# A nanobody against an HK97 gp10 family phage protein

The nanobody covers a largely helical surface, where methionine, phenylalanine, valine and leucine side chains lie among acidic and other polar residues. This surface belongs to an HK97 gp10 family phage protein from a Candidatus Melainabacteria bacterium. All structures and effects on binding described here are computed rather than measured.

Target sequence: MTDDFEQALAFETLAASLKMDQKAAADMVEQLARMLNSCLPDSVEIKRGGNIFSKEKPVEQMTIKFDDSHYQIVKVSNGRYSAKHLKMVRGVALKTTEMPFDKCFNEIVENLAKMAENNAAARMALNKFVLG

Starting nanobody: QVQLQESGGGLVQPGGSLRLSCAASGDISGLRNVGWYRQSPGKQRELVATIFILGQTAHVYSVKGRFTISRENAKNAWYLQMNSLKPEDTGVYYCHAAFRGRPGSWGQGTQVTVSS

Co-folded model of the target and the binder:
Amino acid sequence: MTDDFEQALAFETLAASLKMDQKAAADMVEQLARMLNSCLPDSVEIKRGGNIFSKEKPVEQMTIKFDDSHYQIVKVSNGRYSAKHLKMVRGVALKTTEMPFDKCFNEIVENLAKMAENNAAARMALNKFVLG
Amino acid sequence: QVQLQESGGGLVQPGGSLRLSCAASGDISGLRNVGWYRQSPGKQRELVATIFILGQTAHVYSVKGRFTISRENAKNAWYLQMNSLKPEDTGVYYCHAAFRGRPGSWGQGTQVTVSS
Repeated sequence: MTDDFEQALAFETLAASLKMDQKAAADMVEQLARMLNSCLPDSVEIKRGGNIFSKEKPVEQMTIKFDDSHYQIVKVSNGRYSAKHLKMVRGVALKTTEMPFDKCFNEIVENLAKMAENNAAARMALNKFVLG
Repeated sequence: QVQLQESGGGLVQPGGSLRLSCAASGDISGLRNVGWYRQSPGKQRELVATIFILGQTAHVYSVKGRFTISRENAKNAWYLQMNSLKPEDTGVYYCHAAFRGRPGSWGQGTQVTVSS
């Protein structure tokens, strides 16, 4: 039987891990937004929030456009995001599919990698994002 | 300071497999992602695969389906599993760690040679 002290340590470890995941997610969204806005401004739409006291305005919503596939990331709370894929036909979203944030992020990065094969701006964006 | 040590390179026949390892020593606070790069003879160093701190991965299309980047949970170690190796995969493979707010670090490289 685990002592109360050991149970408390296990609980604290879990809580610390959750905080790190949320901070990491927010940092990745901000880095992706800055890189896309700098290198591929026509492929991204960013809405930022925050209050008048903030030096930076956090990303509240970001839409990334890859031809007929758009991805939308929406801030739910600090470090937590909802995500969806939009199948676009003639500029209209005909199908919207909700998806886990990590899967959405993977698909965005994979699309950038594919695009980078024959697009210098996409290659620059991916390199900046990956190299930091 | 962070130091990266690659291992697992060598000589292998076409169609064979290798597993590269990258071990970090030192403080990895602020780590964003770890990537594998390669420099083939006569070419620039280029990205092969990267894995982000949250677990997301990306692979260049020339290695998609053949190479898999992964990390060892609770350790400062990352791997590149290379299957179905081709002579075109020959080169020096480098591990790179990218950080928030400080310079990234490169390993020294490990040679991979795919030849009959």

Numbering runs sequentially along each chain, without an antibody scheme. Each candidate is compared with the parent sequence, the best design so far, and its substitutions are kept only where stated.

## T to S at position 50 and F to L at position 52

Both substitutions shrink residues of the binder's CDR2 loop, where T50 touches target V130 and F52 meets target M28, F105, V109 and F129. The pair is predicted to be deleterious. No reliable pose emerges, so lost nonpolar contact is only a possible explanation.

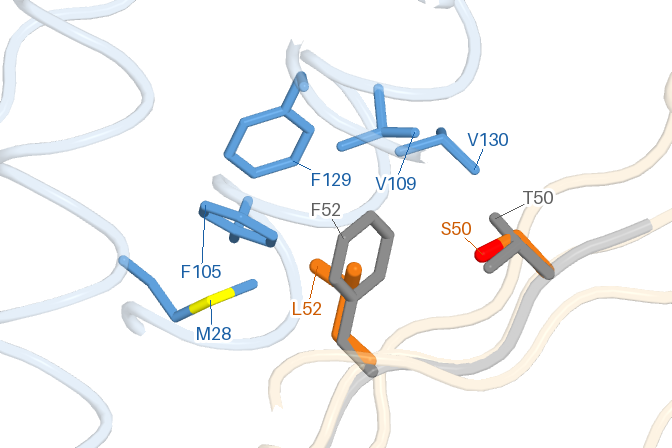
F52L and T50S laid onto the parent's pose near target M28, F105 and V130, with old side chains gray, new ones orange and target residues blue. These views use one predicted model apiece and draw its polar contacts as dashes; the description keeps to bonds found in a majority of the models.

## F to W at position 52 and Q to M at position 56

This candidate enlarges binder F52 and replaces Q56, which rests on target F105 and N106. It is predicted to bind more tightly and becomes the parent sequence. W52 adds target V130 to the old ring's contacts, while M56 meets target M28, D102 and F105. Either may help by covering more nonpolar surface.

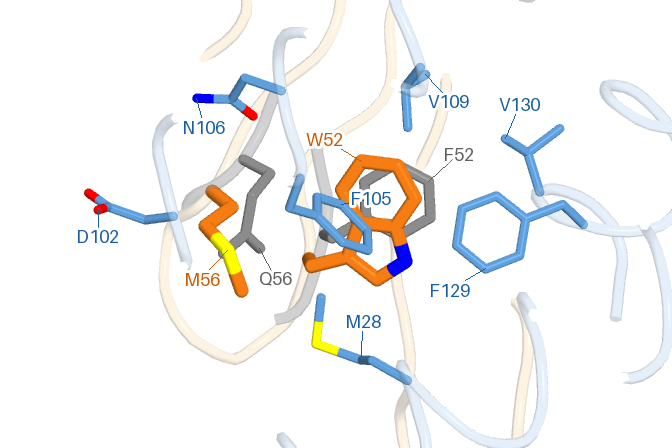
F52W and Q56M beside target M28, D102, F105 and V130.

## A to L at position 58

In CDR2, A58 touches only target V109. Leucine is predicted to be beneficial and is kept. It reaches target L126 as well, probably filling space that alanine leaves empty.

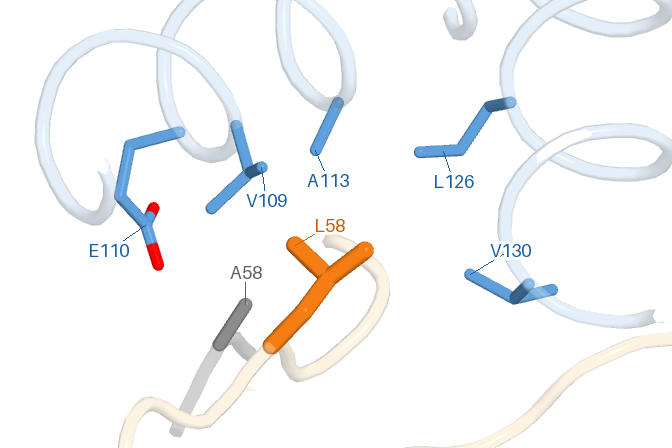
A58L beside target V109 and L126.

## L to A at position 54

Binder L54, also in CDR2, lies along target D21, A24, A25 and M28. Shortening it is predicted to destabilize the complex. Alanine merely grazes target M20, suggesting that leucine's reach helps seat the loop against this helix.

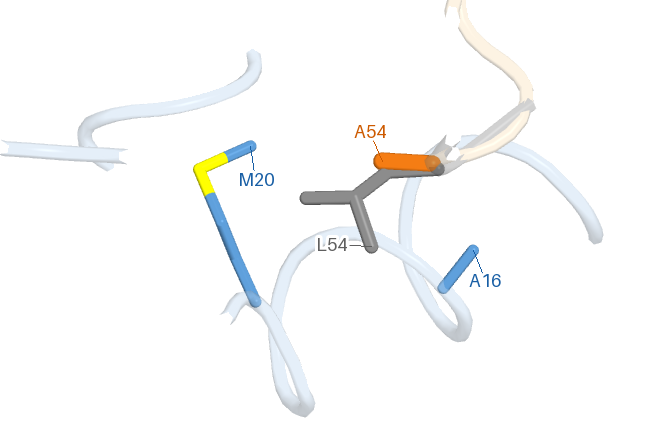
L54A near target A16 and M20, with the old binder laid onto the new pose.

## R to K at position 100

In CDR3, R100 leans on target D27. Lysine is predicted to be neutral, and arginine stays. The new side chain keeps the charge but scarcely reaches D27, so close contact with that residue may contribute little.

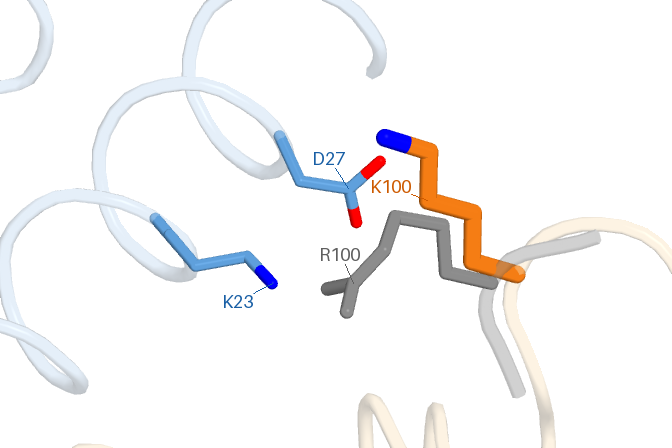
R100K beside target K23 and D27.

## W to L at position 52

The binder's W52 now covers target M28, F105, F129 and V130. Leucine is predicted to be severely damaging. It retains only M28 and F105, apparently being too small to span the patch.

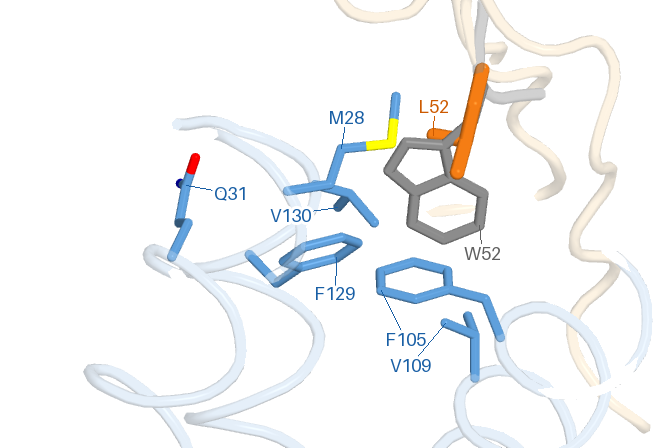
W52L beside target M28, F105, F129 and V130.

## R to F at position 100

An aromatic ring replaces the binder arginine that rests on target D27. The substitution is predicted to be advantageous and is carried forward. F100 contacts target A24, D27, M28 and Q31. Binder R32 meanwhile trades a salt bridge with target D27 for hydrogen bonds to target Q31 and the backbone of F129 and V130. Both effects may contribute.

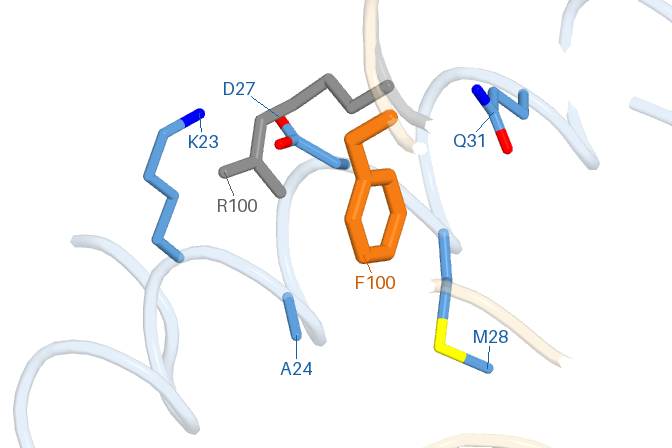
R100F beside target A24, D27, M28 and Q31.

## L to Y at position 54 and T to N at position 57

In CDR2, L54 contacts target D21, A24, A25 and M28, while T57 brushes target N106. This candidate is predicted to bind more weakly. Neither new residue holds a steady contact. Tyrosine may fit the leucine site poorly, but the two substitutions cannot be judged separately.

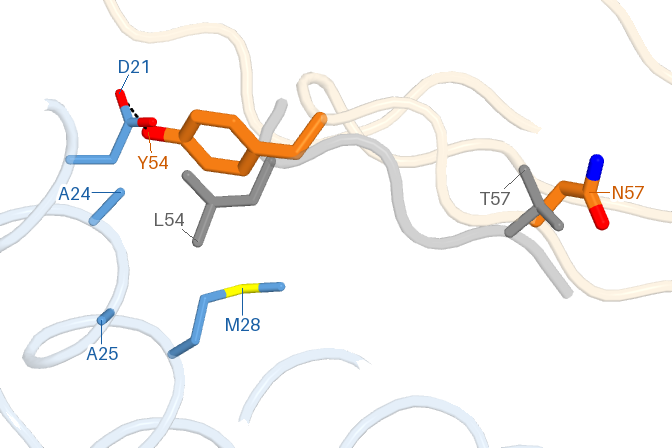
L54Y and T57N with target D21, A24, A25 and M28.

## R to L at position 32 and N to R at position 33

In CDR1, R32 hydrogen-bonds to target Q31 and the backbone of F129 and V130, and N33 also bonds to that V130 backbone. Together the substitutions are predicted to be strongly deleterious. L32 still touches Q31 and R33 takes over the hydrogen bonds, but binder T50 and L58 lose contacts, suggesting a disturbance that spreads to CDR2.

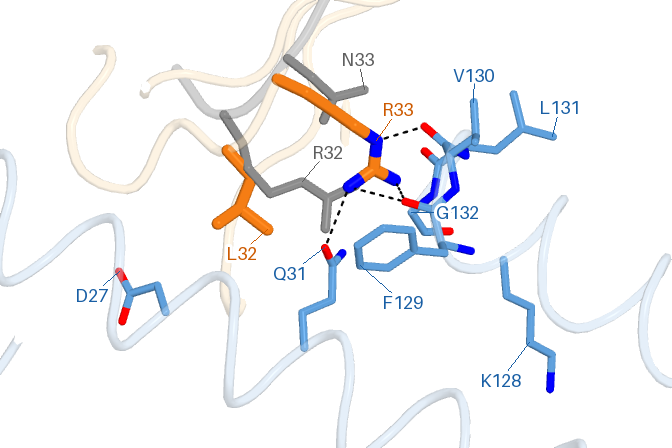
R32L and N33R beside target Q31, F129 and V130.

## W to L at position 52 and H to E at position 96

Binder W52 spans the target's nonpolar patch, and H96 in CDR3 sits against target L131. Replacing both is predicted to destabilize the complex greatly. The candidate cannot be placed with confidence. Leucine at position 52 is already predicted to be very costly alone, so the glutamate's share is unknown.

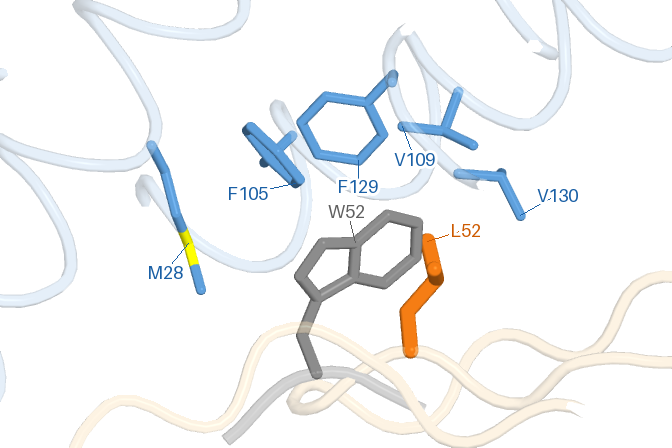
W52L with target M28, F105, V109, F129 and V130.

## T to Y at position 50

Binder T50 offers target V130 a small side chain. Tyrosine is predicted to be highly damaging. Although it reaches target V109 too, binder W52, L54 and M56 each lose a contact, so the ring probably crowds the rest of CDR2.

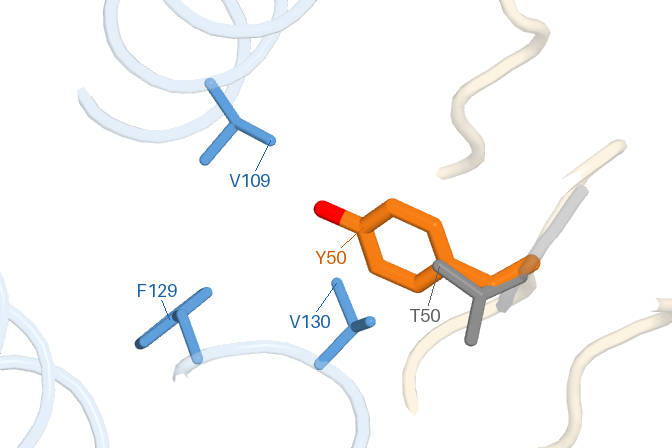
T50Y beside target V109, F129 and V130.

## H to Y at position 96

Binder H96 presses against target L131. Tyrosine is predicted to be tolerated, without clear gain, and is not adopted. It keeps the contact and adds a hydrogen bond to the L131 backbone, which may only repay the cost of displacing water.

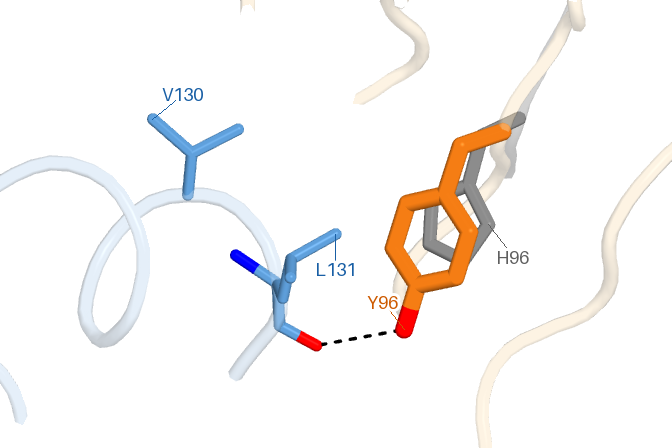
H96Y beside target V130 and L131.

## L to I at position 58

Binder L58 lies against target V109, E110 and L126. With its isomer in place, the nanobody is predicted to bind far more weakly. I58 meets target N106, V109 and E110 but misses L126. Branching nearer the backbone may misdirect it, though the contacts hardly explain so large an effect.

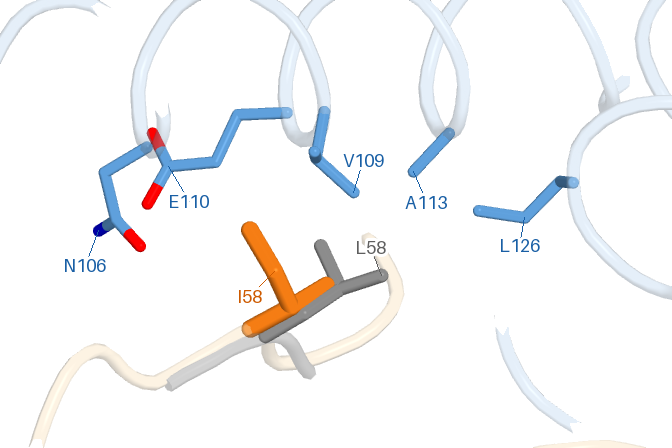
L58I beside target N106, V109, E110 and L126.

## W to F at position 52

This candidate restores the starting residue where binder W52 touches target M28, F105, F129 and V130. The reversal is predicted to be deleterious. Phenylalanine holds only M28 and F129, which suggests that the larger ring matters in its own right.

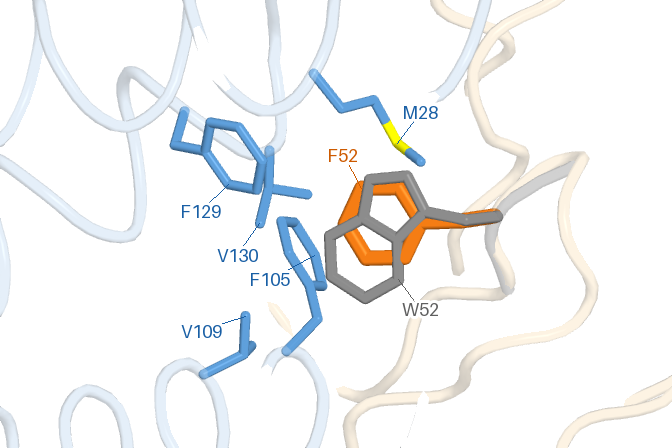
W52F beside target M28, F105, F129 and V130.

## F to T at position 100

The binder's F100 covers target A24, D27, M28 and Q31. Threonine is predicted to destabilize the complex. It touches only D27, and its hydrogen bond there apparently cannot replace the ring's broad contact.

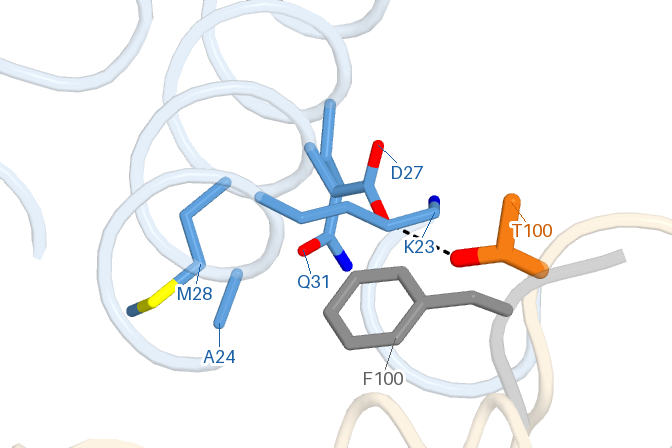
F100T beside target A24, D27, M28 and Q31.

## R to K at position 32

Binder R32 bonds to target Q31 and the backbone of F129 and V130. Lysine is predicted to stabilize the complex and enters the parent sequence. It keeps the Q31 and F129 bonds, while binder W52 gains target V109 and binder L58 gains target A113. The slimmer side chain may let the interface settle, although binder T50 loses its contact with target V130.

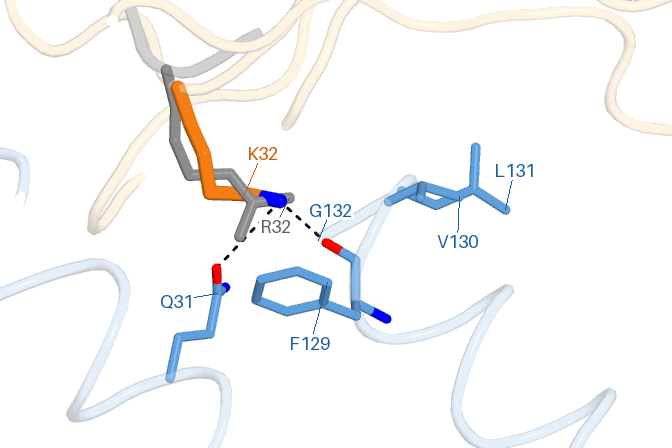
R32K beside target Q31, F129 and V130.

## N to F at position 33

In CDR1, N33 hydrogen-bonds to the backbone of target V130. Phenylalanine is predicted to be severely deleterious. There is no dependable pose to inspect, but the ring cannot make that bond and may be too bulky.

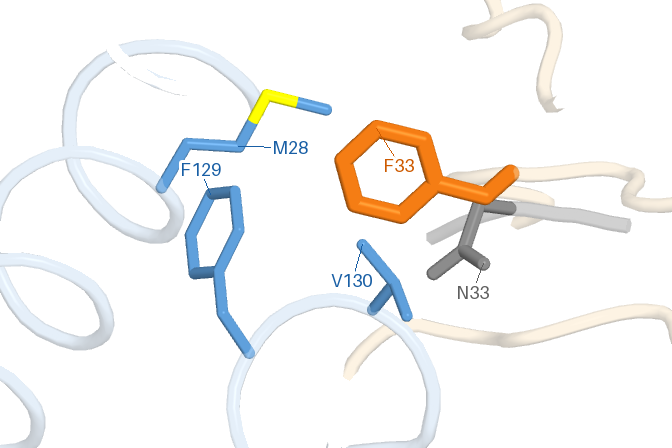
N33F with target M28, F129 and V130.

## The resulting design and what the target favors

The best design carries R to K at position 32, F to W at 52, Q to M at 56, A to L at 58 and R to F at 100. It is predicted to bind far more tightly than the starting nanobody, with a confidently modelled interface.

Final nanobody: QVQLQESGGGLVQPGGSLRLSCAASGDISGLKNVGWYRQSPGKQRELVATIWILGMTLHVYSVKGRFTISRENAKNAWYLQMNSLKPEDTGVYYCHAAFFGRPGSWGQGTQVTVSS

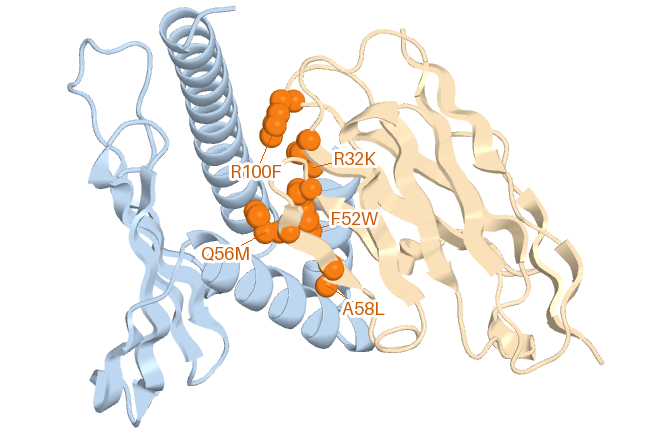
The final complex, with the target pale blue, the binder pale orange and side chains that differ from the start as orange spheres.

The predictions favor broad, well-fitted nonpolar contact. At binder position 52, tryptophan spans target M28, F105, V109, F129 and V130, outperforming phenylalanine and especially leucine. Leucine at 54 and phenylalanine at 100 cover the target helix around A24 and M28, and leucine at 58 reaches target L126. Methionine fits at 56, although its own contribution is never isolated.

Near the target's C-terminus, the predictions favor lysine at binder position 32 and asparagine at 33, both bonding to the target backbone. Histidine or tyrosine serves at 96, which joins framework Y37 and W106 against target L131.

The same predictions argue against bulky residues at binder positions 33 and 50, smaller ones at 52 and 54, isoleucine at 58, and trading the ring at 100 for a small polar side chain.